# Designing a minibinder for a MerR family regulator

The target is a MerR family DNA-binding transcriptional regulator from Alphaproteobacteria.

Target sequence: MTYTITDLATEFGVTPRALRFYEEKGMLAPERRGQARLYSKRDRARLKLILNGRDVGLTLYEIRTILDLYDGDAEGTARQYRHALGIFRRRMEAVKKLRDEAEAQLAKLETACRDFEGRLSPKAPKDDSVKPVGSKHKTRAA

Starting binder sequence: ETRLERAIREVREIAEDLLASGMAPMVGLLAPFSLAAFDGTPEEKEALRAAAREIEEEILRRAREQ

Predicted starting complex, target first:
Amino acid sequence: MTYTITDLATEFGVTPRALRFYEEKGMLAPERRGQARLYSKRDRARLKLILNGRDVGLTLYEIRTILDLYDGDAEGTARQYRHALGIFRRRMEAVKKLRDEAEAQLAKLETACRDFEGRLSPKAPKDDSVKPVGSKHKTRAA
Amino acid sequence: ETRLERAIREVREIAEDLLASGMAPMVGLLAPFSLAAFDGTPEEKEALRAAAREIEEEILRRAREQ
Repeated sequence: MTYTITDLATEFGVTPRALRFYEEKGMLAPERRGQARLYSKRDRARLKLILNGRDVGLTLYEIRTILDLYDGDAEGTARQYRHALGIFRRRMEAVKKLRDEAEAQLAKLETACRDFEGRLSPKAPKDDSVKPVGSKHKTRAA
Repeated sequence: ETRLERAIREVREIAEDLLASGMAPMVGLLAPFSLAAFDGTPEEKEALRAAAREIEEEILRRAREQ
């Protein structure tokens, strides 16, 4: 059974351009019949694994090395699992770093917000409600 | 169809494709990759893991009998 580019694009919610890109990267291998690309059940299974790996931020290279490890290697399953585990662990550590950086940024923003709030508070040490002189307009820019 | 039922059905469909394509050993990737992509409760994730393990065992058994 074969699938057209439209069949897979519709089923998986991806663009035909994405499917051509994965083929270009050697991750899918459709047969060509004239101008049509015909994807196999093998290609359909690989596409699902590609999309799942992309969803958690694995690179195409990382996903390809995992997929290629299983091609033609019935032995050494523990080596294959260790490779995939290493890739997932590295991605997890990268995500943890991004989380820490985002929390640091949030803390800086919270500090700035508290400063602005103090300037607008009725009990602020010397906040000028709105306007400075002769006018009601008095502000400190954010 | 619940999101858990859909996830399990997708695992089975892909596992059958792998078997039909002579790539049955790759079914061991289905559980970790599917769990990584699944945005469910801890209970749903455990059910998906269990179902995927059962599917994997079935597919590998069938591959050996061919």

Every outcome here comes from scoring the interface of a predicted structure, so neither structures nor outcomes are measured.

## Design 1

What happens if the binder takes Asp17Thr and Gly28Asp? Asp17, on helix 1, lies against target Lys41 and forms a salt bridge with target Arg44, while Gly28, on helix 2, grazes target Tyr81.

Result: The pair is expected to hurt greatly, and the start remains the working design. The binder cannot be placed reliably. Losing the salt bridge or crowding a charge into glycine's space could be responsible.

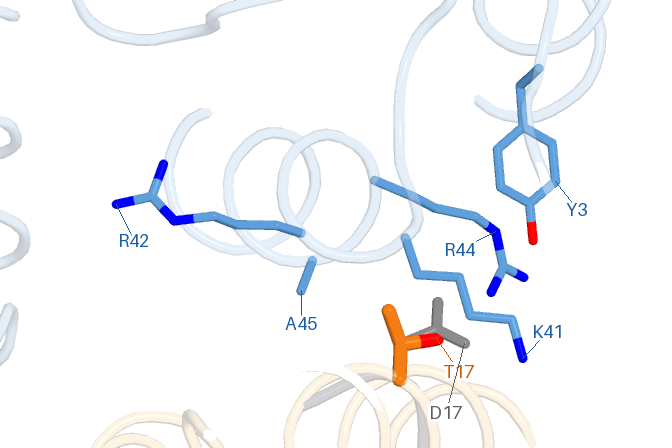
Asp17Thr laid onto the earlier design's pose, with the old side chain gray, the new one orange and target residues, including Lys41 and Arg44, blue. The close-ups each come from a single predicted structure, whose polar contacts are dashed; the description keeps to bonds found in a majority of the models.

## Design 2

How do Leu18Phe and Ala52Met fare? The binder's Leu18 touches target Ala45, and its Ala52, on helix 3, has no consistent target contact.

Result: The modelled interaction gets weaker, so neither is kept. Phe18 adds contact with target Leu49, and Met52 stays off the interface. These contacts do not explain the decline.

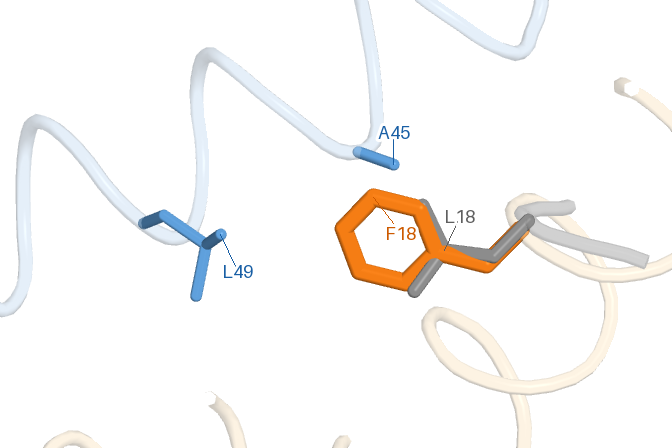
Leu18Phe beside target Ala45 and Leu49.

## Design 3

What does Leu18Trp do alone, replacing the same leucine beside target Ala45?

Result: It is predicted to diminish binding sharply and is dropped. No dependable complex emerges, perhaps because the indole is too bulky to fit against this target helix.

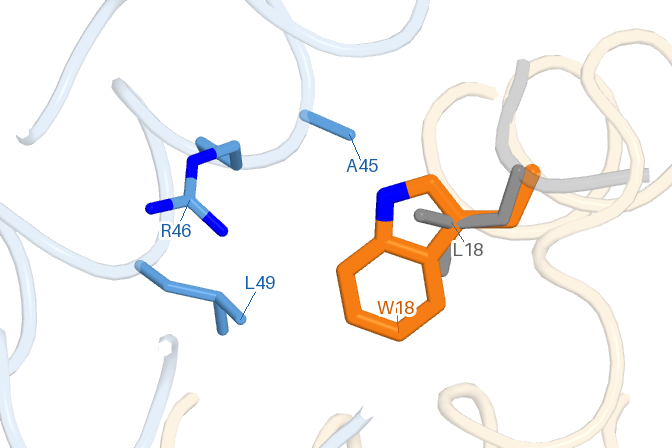
Leu18Trp with target Ala45, Arg46 and Leu49.

## Design 4

What about Asp17Ile, which puts a hydrophobic side chain where aspartate meets target Lys41 and Arg44?

Result: This is expected to be a much weaker binder, and Asp17 stays. The binder's placement becomes uncertain. Isoleucine, like threonine, is uncharged and branches near the backbone, suggesting a cost from lost charge pairing or poor fit.

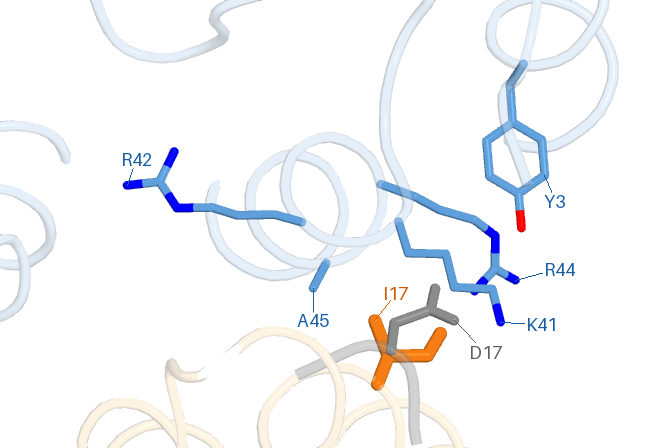
Asp17Ile near target Lys41, Arg42 and Arg44.

## Design 5

How does the binder respond to Ser21Asp and Phe33Met? Ser21 touches target Arg42 and hydrogen-bonds to its backbone. Phe33, on helix 2, nestles among target Leu49, Asn52, Gly53, Ile66 and Phe88.

Result: The design is inferior by the score and is set aside. It has no trustworthy docked arrangement. Flexible methionine may fill the largely hydrophobic pocket less well than a ring, though Asp21 could also contribute.

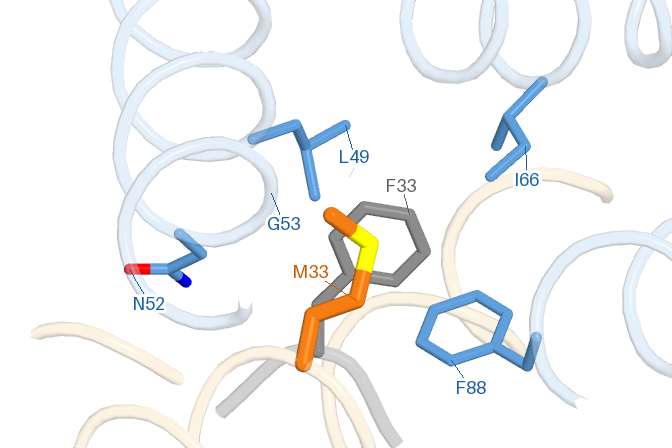
Phe33Met among target Leu49, Ile66 and Phe88.

## Design 6

What follows from Glu13Ser? On helix 1, Glu13 forms a salt bridge with target Arg44 but also sits near the negative charge of target Glu11.

Result: The change is predicted to boost binding greatly, giving a new working design. Ser13 hydrogen-bonds to target Arg44, while binder Ser21 loses its hydrogen bond to target Arg42. Serine probably relieves charge repulsion while still engaging the arginine.

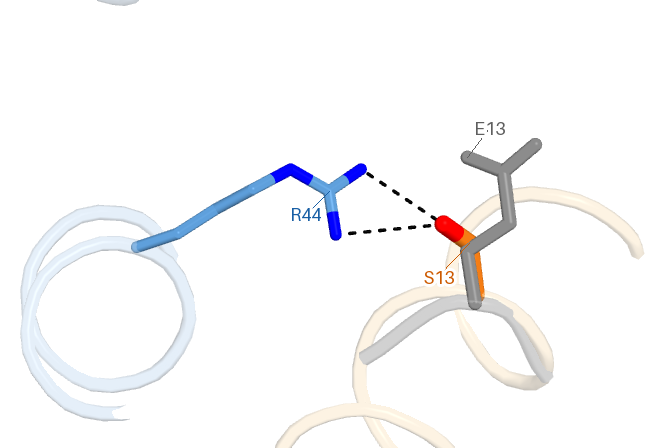
Glu13Ser beside target Arg44.

## Design 7

What do Glu10Lys and Met26Ala do together? Glu10 pairs with target Lys48, and Met26, on helix 2, rests against target Leu67 and Tyr70.

Result: The modelled interaction gets far weaker, and both are discarded. With no reliable placement, the cause is uncertain: Lys10 may repel target Lys48, and alanine may leave a hydrophobic gap.

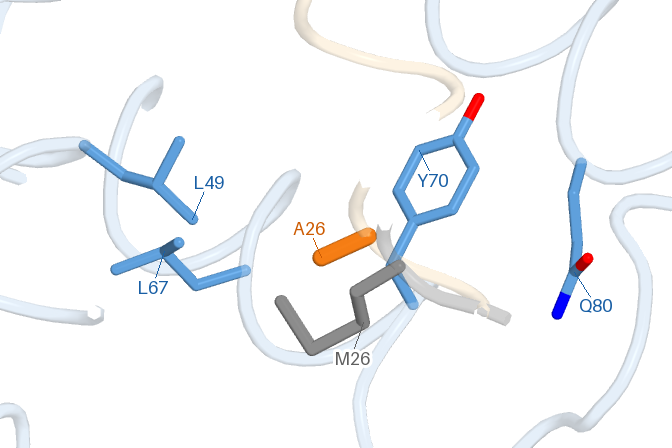
Met26Ala near target Leu67 and Tyr70.

## Design 8

Where do Met23Glu and Pro25Gly lead? Met23, in the binder's loop, touches target Arg42, and Pro25, early in helix 2, leans on target Tyr70.

Result: The pair is expected to help, and both join the working design. Glu23 forms a salt bridge with target Arg42 and reaches target Tyr70, which also hydrogen-bonds to the backbone of Gly25. Binder Met26 loses target Leu67. Either new polar interaction could account for the gain.

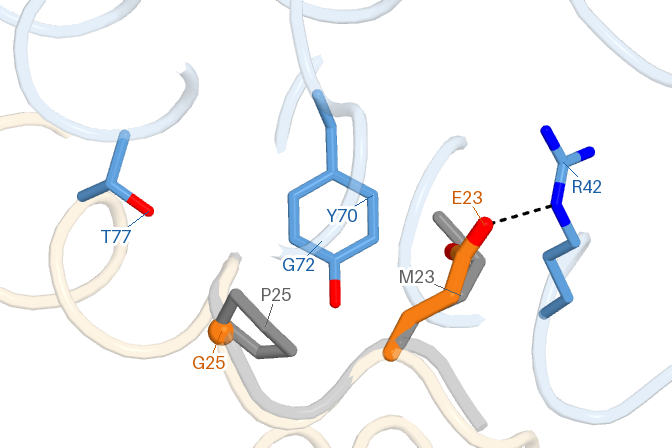
Pro25Gly and Met23Glu with target Arg42 and Tyr70.

## Design 9

What if Leu18Phe now comes with Ala37Ser? Leu18 contacts target Ala45, while Ala37, on helix 2, meets target Asn52 and Asp55.

Result: This is expected to be a stronger binder and becomes the working design. Phe18 spans target Ala45, Arg46 and Leu49, and Ser37 adds a hydrogen bond to the backbone of target Asn52. Binder Glu23 gains a salt bridge with target Arg46, though Gly25 loses its hydrogen bond. Given design 2, any benefit from phenylalanine may depend on the surrounding changes.

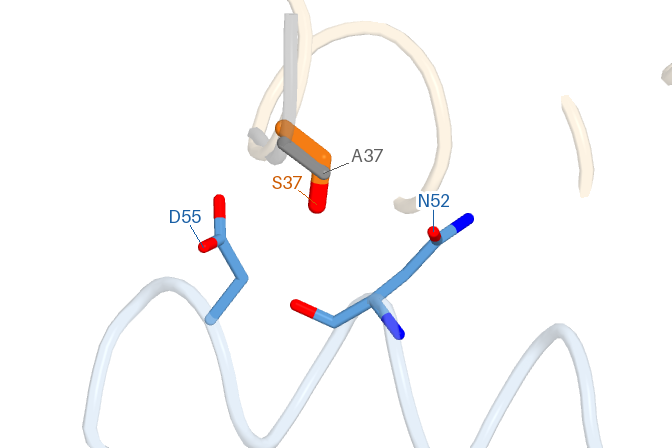
Ala37Ser beside target Asn52 and Asp55.

## Design 10

How do Met26Trp and Ser34Thr affect the complex? Met26 again lies against target Leu67 and Tyr70, and Ser34 just brushes target Asn52.

Result: They are expected to hurt substantially and are not kept. Trp26 adds target Leu49, while Thr34 remains marginal. Binder Leu29 loses target Leu49 and Ile66, and binder Phe18 loses target Arg46, suggesting that the large ring displaces its neighbors.

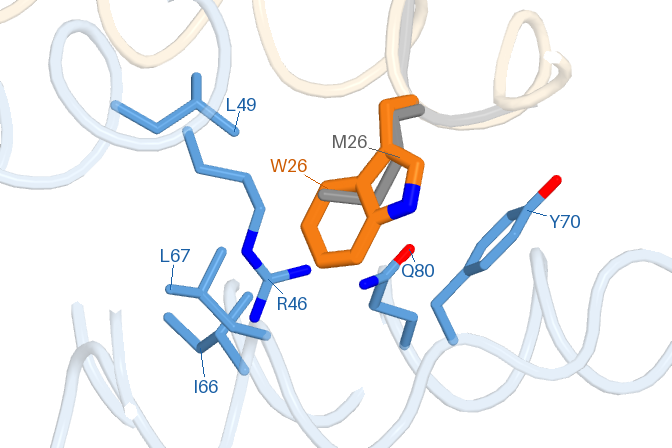
Met26Trp among target Leu49, Leu67 and Tyr70.

## Design 11

What comes of Ala20Glu and Gly25Met? Ala20 only skims target Lys41, as Gly25 does target Tyr70.

Result: Predicted binding is about the same, so the working design stands. Glu20 forms a salt bridge with target Lys41, and Met25 lies along target Tyr70, Gly72 and Asp73. These additions may be too exposed to matter.

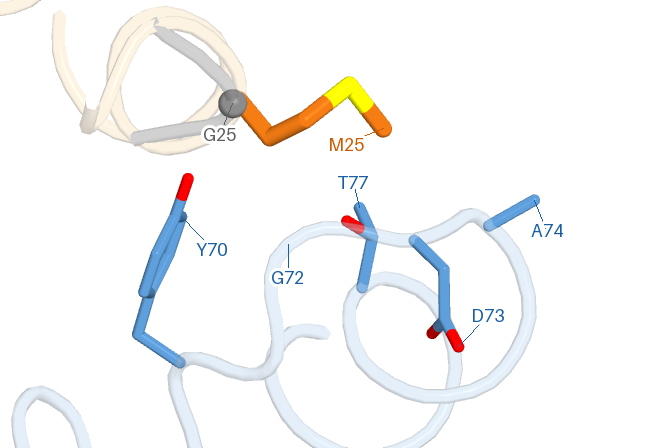
Gly25Met near target Tyr70, Gly72 and Asp73.

## Design 12

What is the effect of Phe18Leu with Phe33Trp? Phe18 covers target Ala45, Arg46 and Leu49, and Phe33 occupies the pocket around target Gly53.

Result: By the score, this design is far inferior, and both phenylalanines stay. Leu18 reaches only target Ala45. Trp33 keeps the pocket contacts, but binder Met26 and Ala36 lose target Leu67 and Val56, respectively. Reduced packing at 18 and crowding at 33 are both plausible causes.

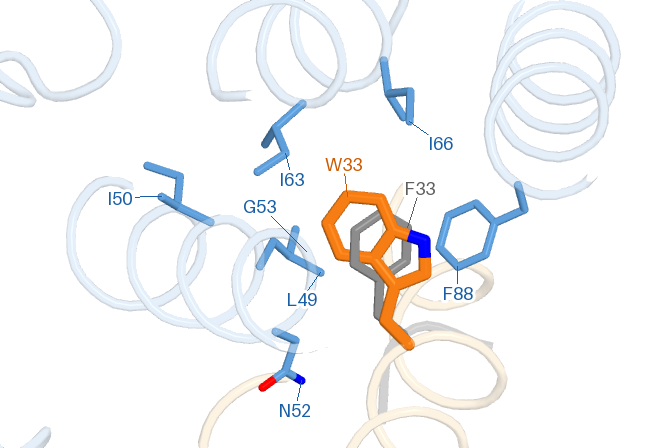
Phe33Trp among target Leu49, Gly53, Ile66 and Phe88.

## Design 13

How does the binder fare with Arg3Glu and Ser21Ala? Arg3 makes no lasting target contact, and Ser21 rests against target Arg42.

Result: The modelled interaction holds roughly steady, and neither change is adopted. Ala21 still touches target Arg42, so the hydroxyl seems dispensable. Binder Phe18 and Glu23 lose target Arg46, while Gly25 regains its hydrogen bond to target Tyr70.

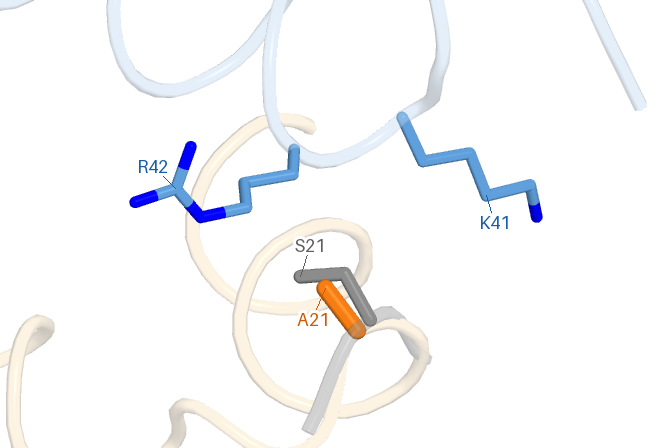
Ser21Ala beside target Lys41 and Arg42.

## Design 14

What happens when Glu10Ser removes the acid that pairs with target Lys48?

Result: Little change in binding is predicted, and Glu10 is retained. Ser10 hardly reaches the lysine. The salt bridge apparently contributes little, as is common where water competes for the charges.

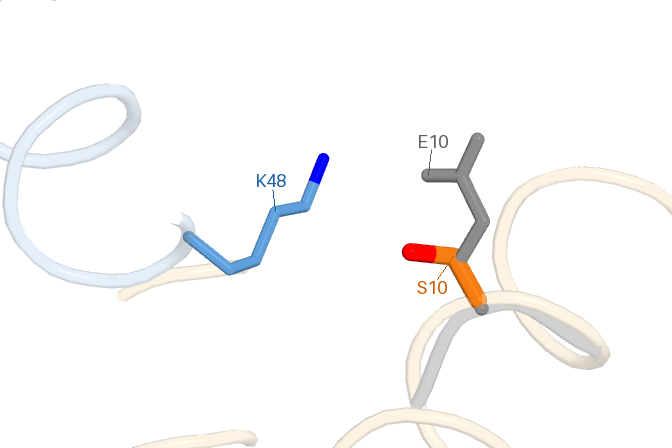
Glu10Ser beside target Lys48.

## Design 15

What about Ala20Asp with Ser37Ala? Ala20 lightly touches target Lys41. Ser37 contacts target Asn52 and Asp55, hydrogen-bonding to the former's backbone.

Result: The design is about level by the score and is not carried forward. Asp20 forms a salt bridge with target Lys41, and Ala37 keeps its neighbors without the hydrogen bond. The effects may be small or may cancel.

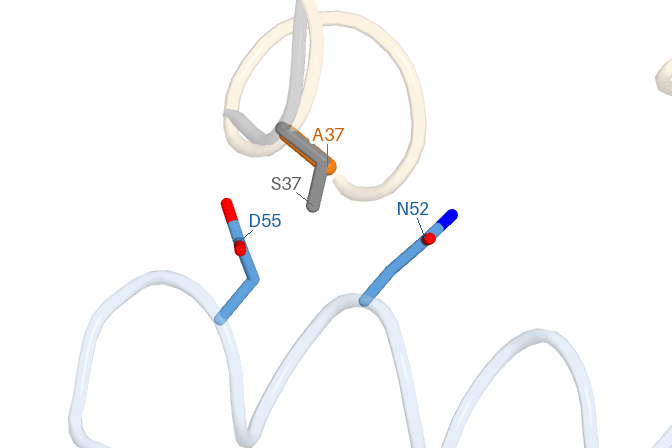
Ser37Ala with target Asn52 and Asp55.

## Design 16

What does Phe33Tyr do, adding a hydroxyl to the ring held by target Leu49, Asn52, Gly53, Ile66 and Phe88?

Result: It is predicted to diminish binding, so Phe33 stays. Tyr33 loses target Gly53 and Ile66, and binder Leu29, Ala36 and Ser37 also shed contacts. The hydroxyl is probably hard to bury here and may shift helix 2.

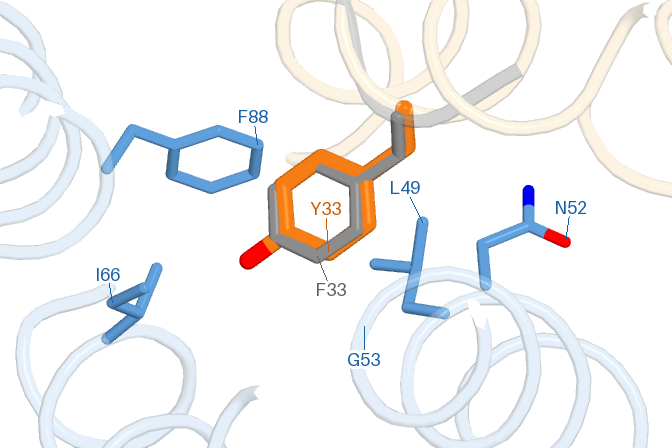
Phe33Tyr among target Leu49, Asn52, Gly53, Ile66 and Phe88.

## Design 17

How does Ser37Ala fare alongside Ala47Arg? Ser37 hydrogen-bonds to target Asn52 and touches target Asp55, while Ala47, on helix 3, has no regular target partner.

Result: Expected binding is essentially unchanged, as is the working design. Ala37 keeps the same neighbors, and Arg47 stays off the interface. This suggests the serine's hydrogen bond matters little.

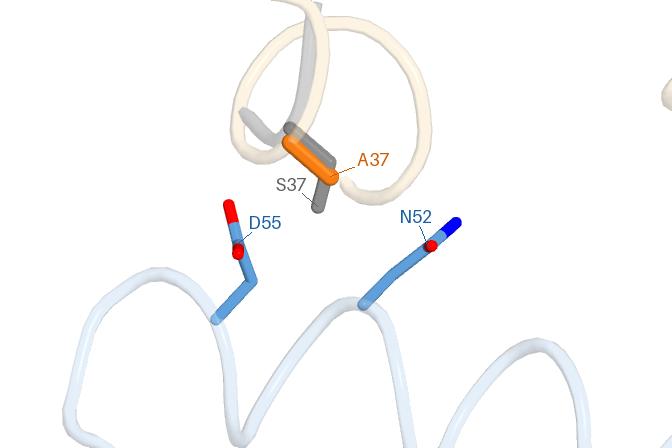
Ser37Ala next to target Asn52 and Asp55.

## Design 18

What do Ser13Trp and Met26Trp bring? Ser13 hydrogen-bonds to target Arg44, and Met26 contacts target Leu67 and Tyr70.

Result: A much weaker binder is expected, and both are dropped. Trp13 lies against target Glu11 and Arg44 without the hydrogen bond, and Trp26 again reaches target Leu49. Binder Phe18 and Glu23 lose target Arg46. The resemblance to design 10 points toward bulk at 26, though neither design isolates it.

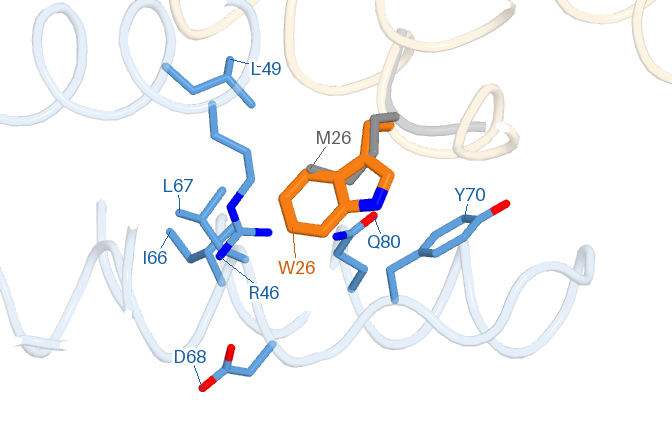
Met26Trp with target Arg46, Leu49, Leu67 and Tyr70.

## Design 19

What follows from Ile14Ala, which shortens a helix 1 side chain touching target Arg44, Ala45 and Lys48?

Result: The modelled interaction is about as strong as before, and Ile14 stays. Ala14 touches only target Lys48, binder Ser13 loses its hydrogen bond, and binder Ala36 loses target Val56. New contacts from binder Glu10, Asp17 and Leu30 may compensate.

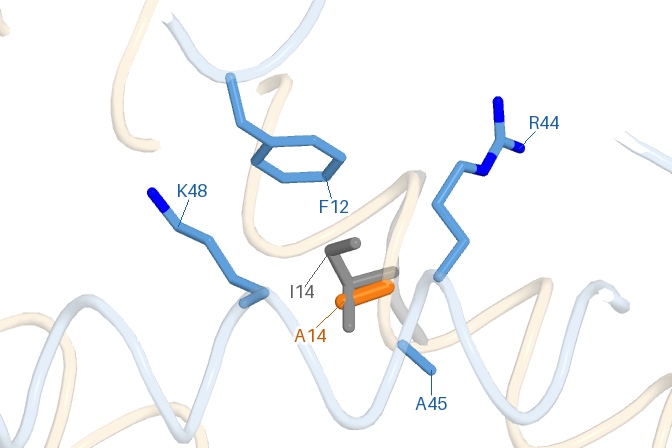
Ile14Ala near target Arg44, Ala45 and Lys48.

## What does this target want from a binder?

Design 9 ranks best overall and is far superior to the start by the score, with a confidently predicted interface. It carries Glu13Ser, Leu18Phe, Met23Glu, Pro25Gly and Ala37Ser.

Final binder sequence: ETRLERAIREVRSIAEDFLASGEAGMVGLLAPFSLASFDGTPEEKEALRAAAREIEEEILRRAREQ

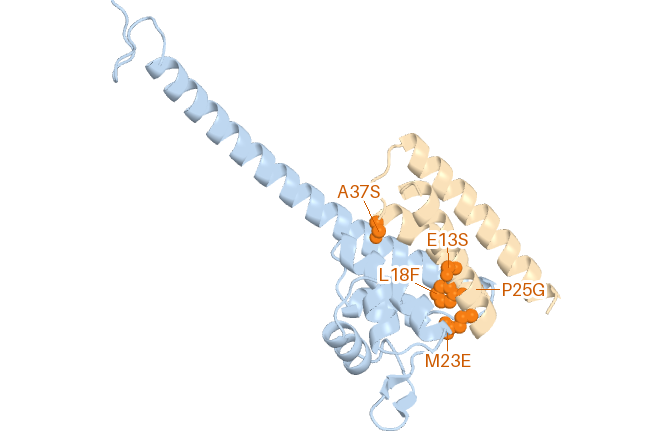
The whole final complex, with the target pale blue, the binder pale orange and side chains that differ from the start as orange spheres.

On helix 1, the predictions favor aspartate at 17, facing target Lys41 and Arg44, and a small, neutral, polar residue at 13, where an acid would sit near target Glu11. They also favor an acid at loop position 23, near target Arg42 and Arg46, tested together with glycine at 25. In that setting phenylalanine appears to suit 18.

On helix 2, they favor phenylalanine at 33 in the hydrophobic pocket and methionine at 26 against target Leu67 and Tyr70, with binder Leu29 and Ala36 extending the nonpolar face.

The predictions argue against isoleucine at 17, tryptophan at 18 and tyrosine at 33. Paired changes also cast doubt on threonine at 17, lysine at 10, alanine or tryptophan at 26, and methionine or tryptophan at 33. Small side chains appear tolerated at 10, 14, 21 and 37, and an added salt bridge from 20 brings no evident predicted gain.